A glutamate on a helix near the end of the target's chain offered its carboxylate to the hydroxyl groups of a nanobody loop. The target was the small ribosomal subunit protein uS4 from Methanocorpusculum labreanum. Every structure and binding outcome here was predicted by computer, and none was measured.

The target's sequence was: MGYPGKNTKQYSSPKRRFEKSRIESERVLAITYGLRNKREIWRATEVLRKHRSGAREVLAMTSSIGEAPKTIARRDELVGTLQRYGLLGPDAAMDNILSLKVEDILERRLQTIVYRKGLARSPKQARQLITHGHIAINGQRVSVPSYMVSIAEEAGIMYYATSSLGDEANGERQRIMNQRA

The starting nanobody was: QVQLQESGGGLVQAGGSLRLSCTTSGRTLSNGTLSWFRQAPGEEREFVGAIRSSSGSTYYADSVKGRFTISRDNAKNTFYLQMNSLKTEDTAVYYCAAGRRLAFSTVPGFYDYWGQGTQVTVSS

Folding the sequences together gives this model.
């Protein structure tokens, strides 16, 4: 079938492995977003790199061959995906993709949005609530903290129907409400 | 740090128009998003619309799409919410909010900075 290629990893980890500035920024991100390890950051960074690379490709195609059908198709595929996840607005320019940061990717995680909606006291608790089946999107239980939430799904994120946290009289629910008030 | 101040609220008859302003001061919102939210008595804050400060790209809630327009004036560090064809259900306190993220979100917790709010009352 051919020889192994150099791009077998899902993420780029070994470039500048001992750079103190990056190691410290990754530690801060992991704490801020309640991540278990740096691999979750590296995966988000690779997602960002892929989107930025796609944007540069479309811009280069536009400069060389203009608004040909295949250029438009490639652009619409990239833009449509990013718009669904709230990373681009409906009328955004391709250049906006180049300004995205890894934090923008991390903000679309279900874990982060559960915390931002005030359903958890912290990003760490948000992860625990999700993995233990306390969170639903449009009535369906979702137990994956890294689930990428679309704009359309944001309003439908709530406690799962049988979760005791759905009861405002519940003691942990009260602690969440008091801390997030 | 960014400070936000809303102005332009008031009383208007149904079918009328009103323009709200949000003036920013302090740190620049060069790569952030500015959003408008509203809150009727006894209800949670509802997303109205957002504008990306760098590009001017906008996003609107379905309930206001086609009636409300968000714009900006970078020279004055001011963002506007133009509200047309106002209805009595548009009556609320309107807030502007700012965040450092380029992404849009309908969740208030995405936004780091908030104004004090301005009352809009639409009479029938």
């Amino acid at each position: 079938m051919g020889y192994p290629g150099k791009n077998t990893k899902q993420y780029s980890s070994p470039k500048r492995r001992f750079e103190k500035s990056r190691i410290e920024s990754e530690r801060v991100l992991a704490i801020t977003y309640g991540l278990r390890n740096k691999r979750e950051i590296w995966r988000a960074t690779e997602v960002l790199r892929k989107h930025r690379s796609g944007a540069r490709e479309v811009l280069a195609m536009t400069s060389s061959i203009g608004e040909a059908p295949k250029t438009i198709a490639r652009r619409d595929e990239l833009v449509g995906t990013l718009q669904r996840y709230g990373l681009l607005g409906p009328d955004a320019a391709m250049d906006n993709i180049l300004s995205l940061k890894v934090e923008d990717i991390l903000e679309r995680r279900l874990q982060t949005i559960v915390y931002r909606k005030g359903l958890a006291r912290s990003p760490k608790q948000a992860r625990q609530l999700i993995t233990h089946g306390h969170i639903a999107i449009n009535g369906q239980r979702v137990s994956v903290p890294s689930y990428m939430v679309s704009i359309a799904e944001e309003a439908g994120i709530m406690y799962y129907a049988t979760s005791s946290l759905g009861d405002e009289a519940n003691g942990e629910r009260q602690r969440i409400m008091n801390q997030r008030a | 740090q960014v400070q936000l101040q809303e102005s332009g609220g008031g009383l208007v008859q149904a079918g009328g128009s009103l323009r709200l302003s949000c003036t920013t001061s302090g740190r620049t919102l060069s790569n952030g998003t500015l959003s408008w939210f509203r809150q009727a008595p006894g209800e949670e804050r509802e997303f109205v619309g957002a504008i990306r400060s760098s590009s001017g790209s906008t996003y609107y809630a379905d309930s206001v799409k086609g009636r409300f327009t968000i714009s900006r004036d970078n020279a004055k560090n001011t963002f506007y919410l133009q509200m047309n064809s106002l209805k009595t259900e548009d009556t609320a306190v309107y807030y502007c909010a700012a965040g450092r993220r380029l992404a849009f979100s309908t969740v208030p917790g995405f936004y780091d900075y908030w104004g004090q709010g301005t009352q809009v009352t639409v009479s029938s």

Numbering runs sequentially along each chain, and residues are the binder's unless assigned to the target. That glutamate, target Glu154, was hydrogen-bonded to Ser105 and Thr106 of CDR3. CDR3 also lay against the helices carrying target Asp104, Glu107 and Arg116, and it shared with CDR2 the target loop from Gly86 to Ala92. Each design was made from the best so far, the parent sequence, and compared with it.

The first design, the R52Y variant, probably bound slightly more strongly. In CDR2, Arg52 had rested against target Asn96. The tyrosine lay instead along target Leu88, Gly89 and Pro90, with a hydrogen bond to the leucine's backbone. A flat ring may have suited this stretch of loop, although Ser57 and Phe104 gave up some packing there. The mutation was carried forward.

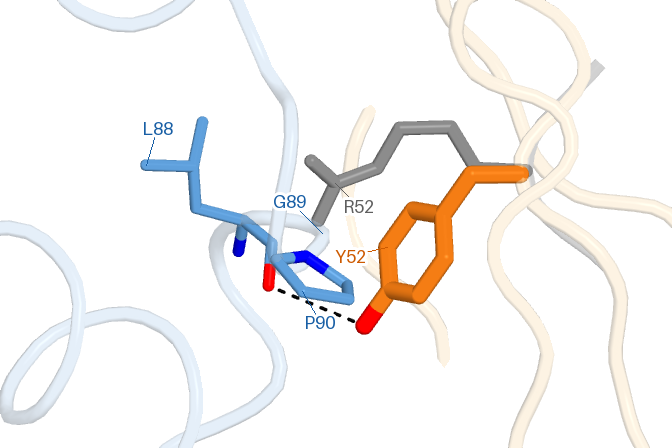
R52Y beside target Leu88, Gly89 and Pro90, with the old binder laid onto the new pose, the old side chain gray, the new one orange and the target's residues blue. Dashes in these pictures mark polar contacts in a single prediction; only those that persist from model to model count as bonds in the text.

The next design carried Y52R/G99S/R101K/V107T and was predicted to outperform the parent sequence. The restored Arg52 hydrogen-bonded to the backbone of target Leu87, and position 99 stayed out of steady contact. Where Arg101 had leaned on target Glu103, Lys101 formed a salt bridge with target Glu107. Thr107 kept the valine's packing against target Arg116 and Lys117 and added hydrogen bonding to target Glu154. Better polar pairing may have helped, but no single mutation could take the credit. This design became the parent sequence.

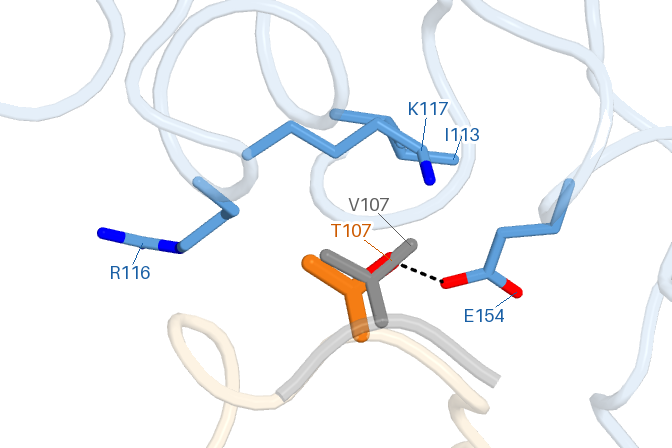
V107T among target Ile113, Arg116, Lys117 and Glu154.

S99G/K101G/T107V appeared detrimental to predicted binding. Gly101, with no side chain, lost the salt bridge to target Glu107 and only grazed target Asp104. Val107 kept its packing but no longer hydrogen-bonded to target Glu154, and Phe104 slipped off target Leu88 and Gly89. The missing charge pair and a loop loosened by glycines were both plausible causes.

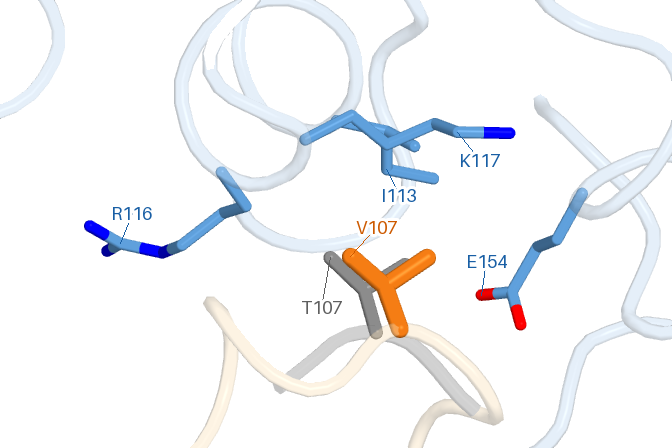
T107V with target Ile113, Arg116, Lys117 and Glu154.

For binding to the target, G32A/K101R/T107I/F110Y was computed to be of little consequence. Position 32 in CDR1 made no lasting contact either way. Arg101 preserved the salt bridge with target Glu107, and Tyr110 rested on that glutamate as the phenylalanine had. Ile107 traded the threonine's hydrogen bonds for packing against target Ile113 and Glu154, perhaps an even exchange. The parent sequence was kept.

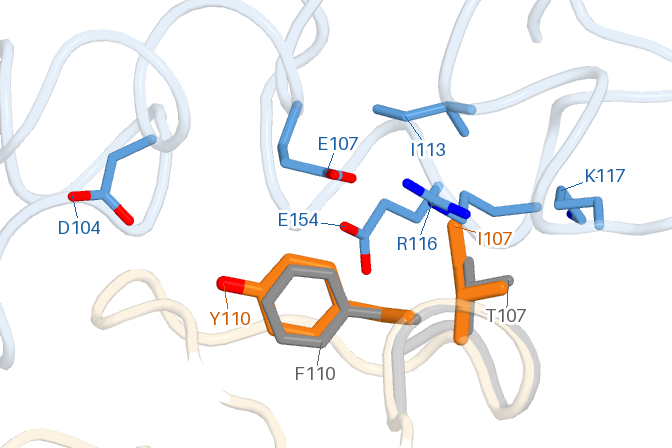
T107I/F110Y near target Glu107, Ile113, Arg116, Lys117 and Glu154.

In terms of binding the target, P108E presumably made the binder inferior to the parent sequence. Neither proline nor glutamate held a steady contact from this CDR3 position, so direct contacts did not explain the result. Elsewhere, Arg52 and Ser57 lost their hydrogen bonds to the target loop while Ser55 gained one, which suggested an indirect shift in the fit.

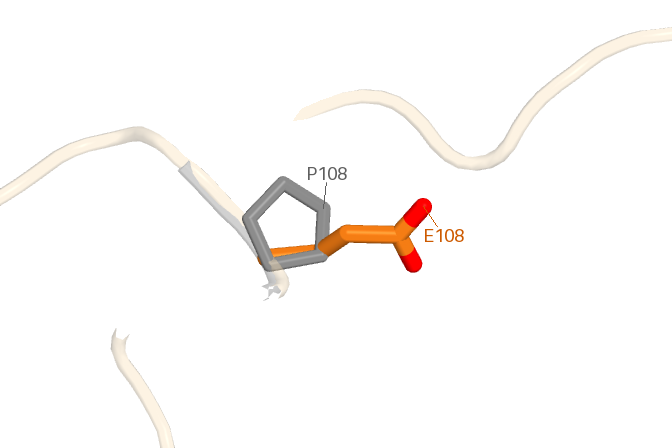
P108E, with no target residue near enough to be drawn.

The S105Y variant probably bound far less strongly. Ser105 had hydrogen-bonded to target Glu154, and with tyrosine there the binder could not be placed reliably. Both side chains carry a hydroxyl, but tyrosine holds it at the end of a bulky ring, for which there was likely no room.

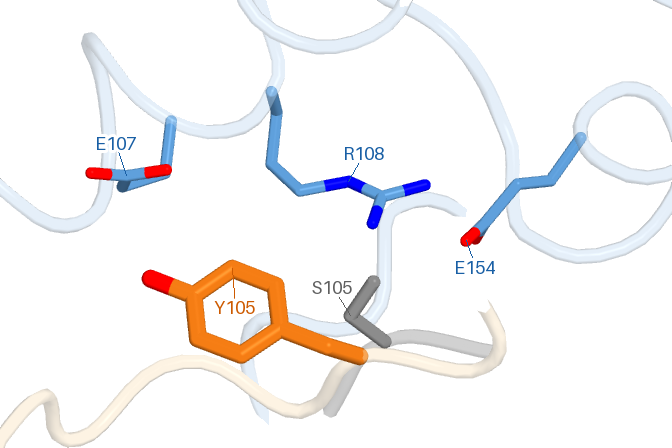
S105Y with target Glu107, Arg108 and Glu154.

Set against the parent sequence, the design with K101R alone was predicted to roughly match it. Lys101 had formed a salt bridge with target Glu107 while sitting near the positive charge of target Arg116. The arginine packed against target Glu103 and Glu107 with neither interaction, so the lost attraction and the relieved repulsion may have cancelled. Lysine stayed.

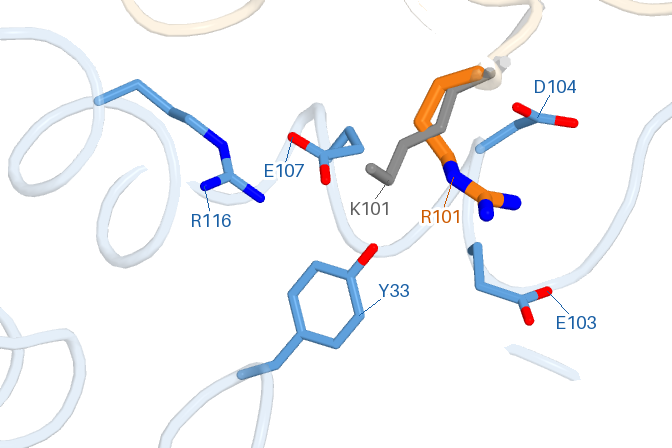
K101R among target Tyr33, Glu103, Asp104, Glu107 and Arg116.

R100P/P108E/F110Y appeared beneficial to modelled binding. Positions 100 and 108 had no stable contact before or after, and Tyr110 lay on target Glu107 just as Phe110 had, so the contacts left the gain unexplained. Proline restricts the backbone and might have steadied CDR3, but R100P was never tried alone. Since P108E had been unfavorable by itself, its cost was apparently outweighed or altered by its companions. All three mutations entered the parent sequence.

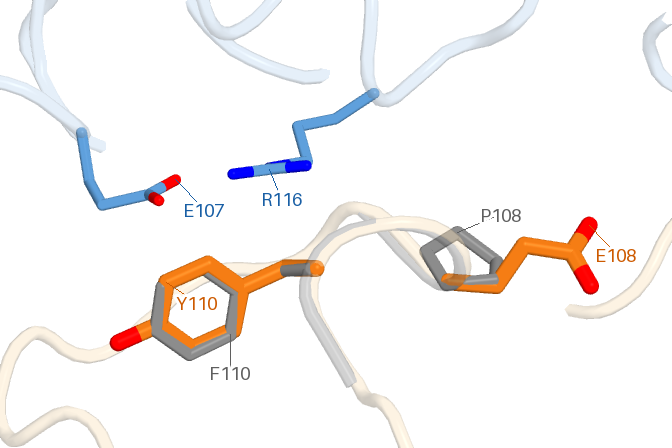
P108E/F110Y with target Glu107 and Arg116.

For binding to the target, K101R/A103S/T107V/E108P was predicted to be very harmful. Arg101 kept the salt bridge, Val107 lost the hydrogen bonds to target Glu154, and position 108 remained out of steady contact. Ala103 had only brushed the target, whereas Ser103 bonded to the backbone of target Gly86 and pressed on target Leu87. Next door, the backbone of Phe104 lost its hydrogen bond to target Arg108. A new contact thus guaranteed nothing, perhaps because CDR3 as a whole sat less well.

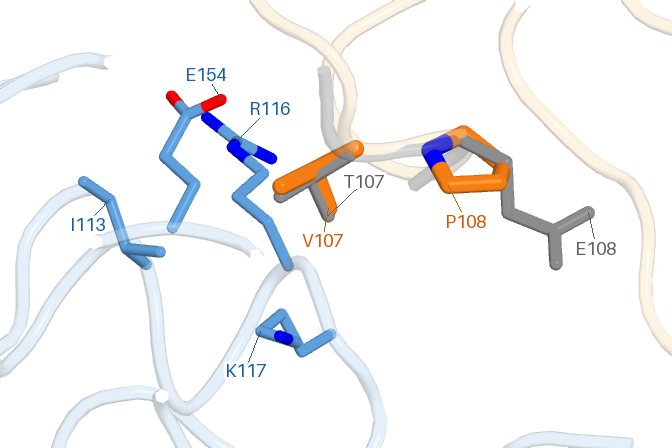
T107V/E108P near target Ile113, Arg116, Lys117 and Glu154.

T107V alone presumably left the binder on par with the parent sequence. Valine has threonine's shape without its hydroxyl, and it packed against target Arg116, Lys117 and Glu154. Its neighbor Thr106 gained a hydrogen bond to that glutamate, possibly replacing what Thr107 had supplied. The hydroxyl at 107 therefore seemed dispensable, and this mutation by itself could not account for the previous design's fall. The parent sequence retained threonine.

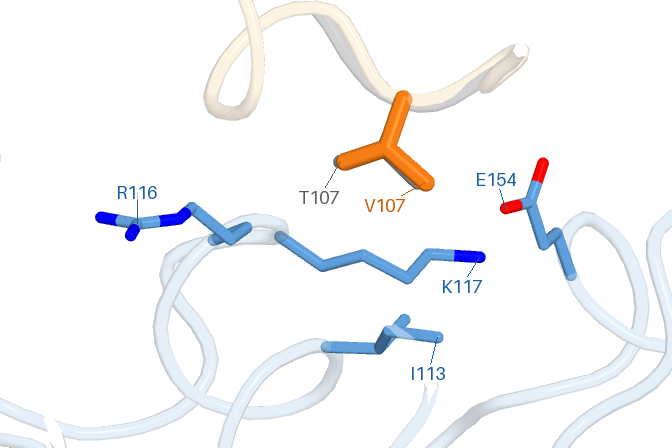
T107V beside target Ile113, Arg116, Lys117 and Glu154.

The T58N/L102H/T106K variant probably bound much less strongly. Position 58 in CDR2 merely skimmed the target loop in both forms, and Lys106 kept the threonine's contacts with target Ile151 and Glu154. Leu102 had nestled against target Ser99, Leu100 and Asp104. The histidine lost the packing on the first two, bonding to the serine's backbone and touching target Lys101 instead. Losing that nonpolar fit was a plausible cause, though the added charge at 106 could also have mattered.

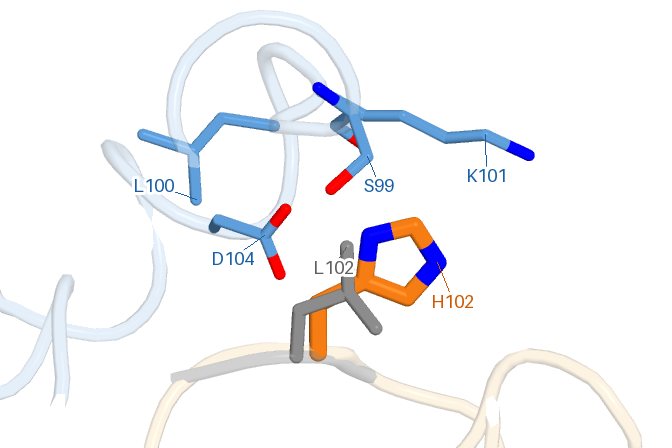
L102H among target Ser99, Leu100, Lys101 and Asp104.

The design carrying R52V/S55L/Y59I/Y110R stood about level with the parent sequence in predicted binding. Val52 gave up the arginine's hydrogen bond to target Leu87, while Leu55 settled on target Asn96, which the serine had hardly reached. Ile59 took over the tyrosine's packing on target Ile151, and Arg110 replaced ring packing with a salt bridge to target Glu107. Either these positions were tolerant or gains offset losses. The mutations were not kept.

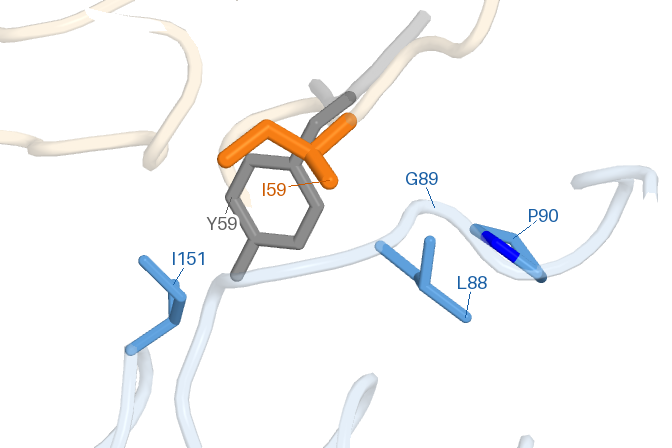
Y59I with target Leu88, Gly89, Pro90 and Ile151.

S57D/L102K/F104Q/T107K appeared severely detrimental to predicted binding. No dependable arrangement of the complex emerged, so only the old contacts offered clues. Ser57 had hydrogen-bonded to target Asp91, which might repel an aspartate, and Thr107 had lain against target Arg116 and Lys117, which might repel a lysine. The design also removed the hydrophobic side chains of Leu102 and Phe104, the latter having covered target Gly86, Leu88 and Gly89.

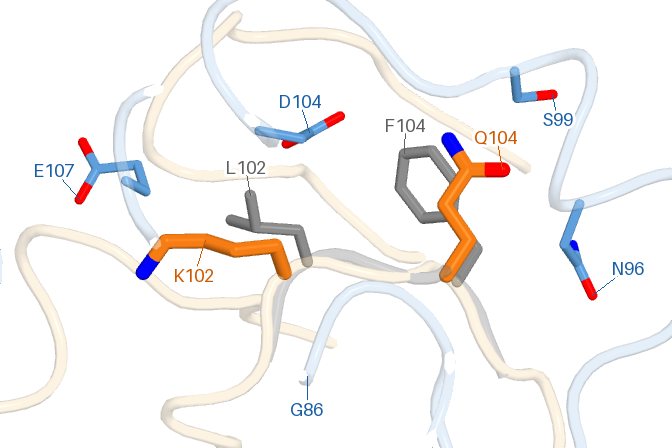
L102K/F104Q with target Gly86, Asn96, Ser99, Asp104 and Glu107, the old binder laid onto the new pose.

For binding to the target, R52V/L102K/F104N was computed to be highly damaging. Val52 again lost the bond to target Leu87, a loss tolerated earlier in different company. Lys102 exchanged the leucine's packing for hydrogen bonds to target Ser99, and Asn104 no longer reached target Leu88 and Gly89. The backbone hydrogen bonds at 102 and 104 survived, which suggested that they could not sustain the interface without the nonpolar side chains, although neither mutation was isolated.

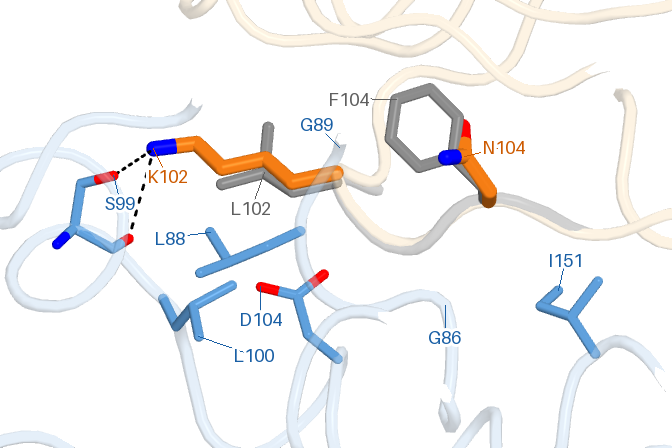
L102K/F104N among target Gly86, Leu88, Gly89, Ser99, Leu100 and Asp104.

In terms of binding, R52F/A103L/T107Y/G109Y presumably made the binder far inferior to the parent sequence. Its position on the target became uncertain, leaving no new contacts to read. Ala103 had sat lightly against target Gly86, Leu87, Asp104 and Arg108, Gly109 had just reached target Arg116, and Thr107 had fitted against target Arg116, Lys117 and Glu154. Enlarging all three may have crowded CDR3 off the surface, while Phe52 lacked the arginine's hydrogen-bonding group.

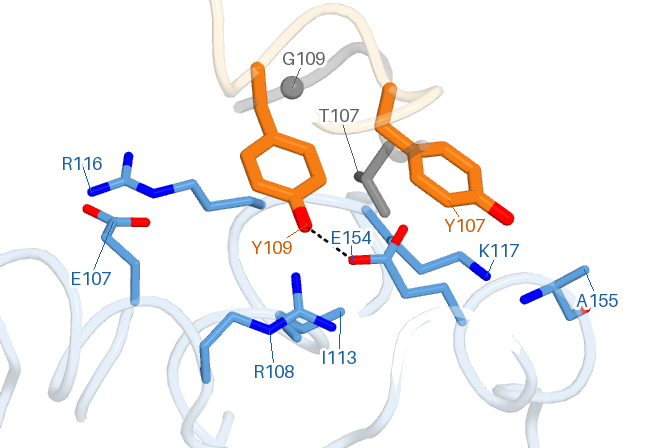
T107Y/G109Y near target Glu107, Arg108, Ile113, Arg116, Lys117 and Glu154.

The Y59F/L102Y/T106Y/Y110K variant probably bound far more weakly. It too gave no trustworthy complex. In the parent sequence, Tyr59 and Thr106 had touched target Ile151, Leu102 had fitted against target Ser99 and Leu100, and Tyr110 had rested on target Glu107. Because positions 59 and 110 had accepted changes before, the bulky rings at 102 and 106 were the likelier culprits.

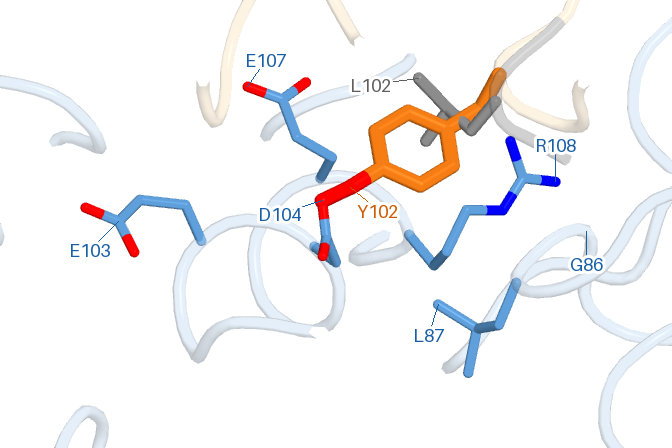
L102Y with target Gly86, Leu87, Glu103, Asp104, Glu107 and Arg108, the old binder laid onto the new pose.

The best design overall was the one that introduced R100P/P108E/F110Y. It differed from the starting nanobody by G99S/R100P/R101K/V107T/P108E/F110Y, all in CDR3, and was predicted to bind far better, with a confidently modelled interface.

Its sequence was: QVQLQESGGGLVQAGGSLRLSCTTSGRTLSNGTLSWFRQAPGEEREFVGAIRSSSGSTYYADSVKGRFTISRDNAKNTFYLQMNSLKTEDTAVYYCAASPKLAFSTTEGYYDYWGQGTQVTVSS

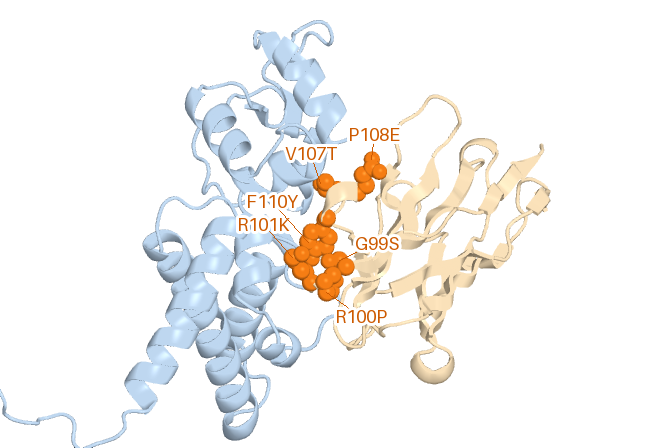
The whole final complex, with the target pale blue, the binder pale orange and the side chains that differ from the start as orange spheres.

The predictions favored an interface carried by the middle of CDR3. They preferred leucine at 102 against target Ser99 and Leu100, phenylalanine at 104 over the target loop around Leu88, and a small hydrogen-bonding serine at 105 facing target Glu154. Around these, they favored alanine at 103, threonine at 106, lysine or arginine at 101 near target Glu107, and a branched residue at 107, where threonine, valine and isoleucine all served. Pro100, Glu108 and Tyr110 were favored as a set, while positions 52, 55, 59 and 110 allowed some variety. The clearest thing to avoid was a large ring at 105. On the less certain evidence of combined mutations, the predictions also disfavored glycine at 101, polar replacements at 102 through 104, and bulky or charged side chains crowded into the center of the loop.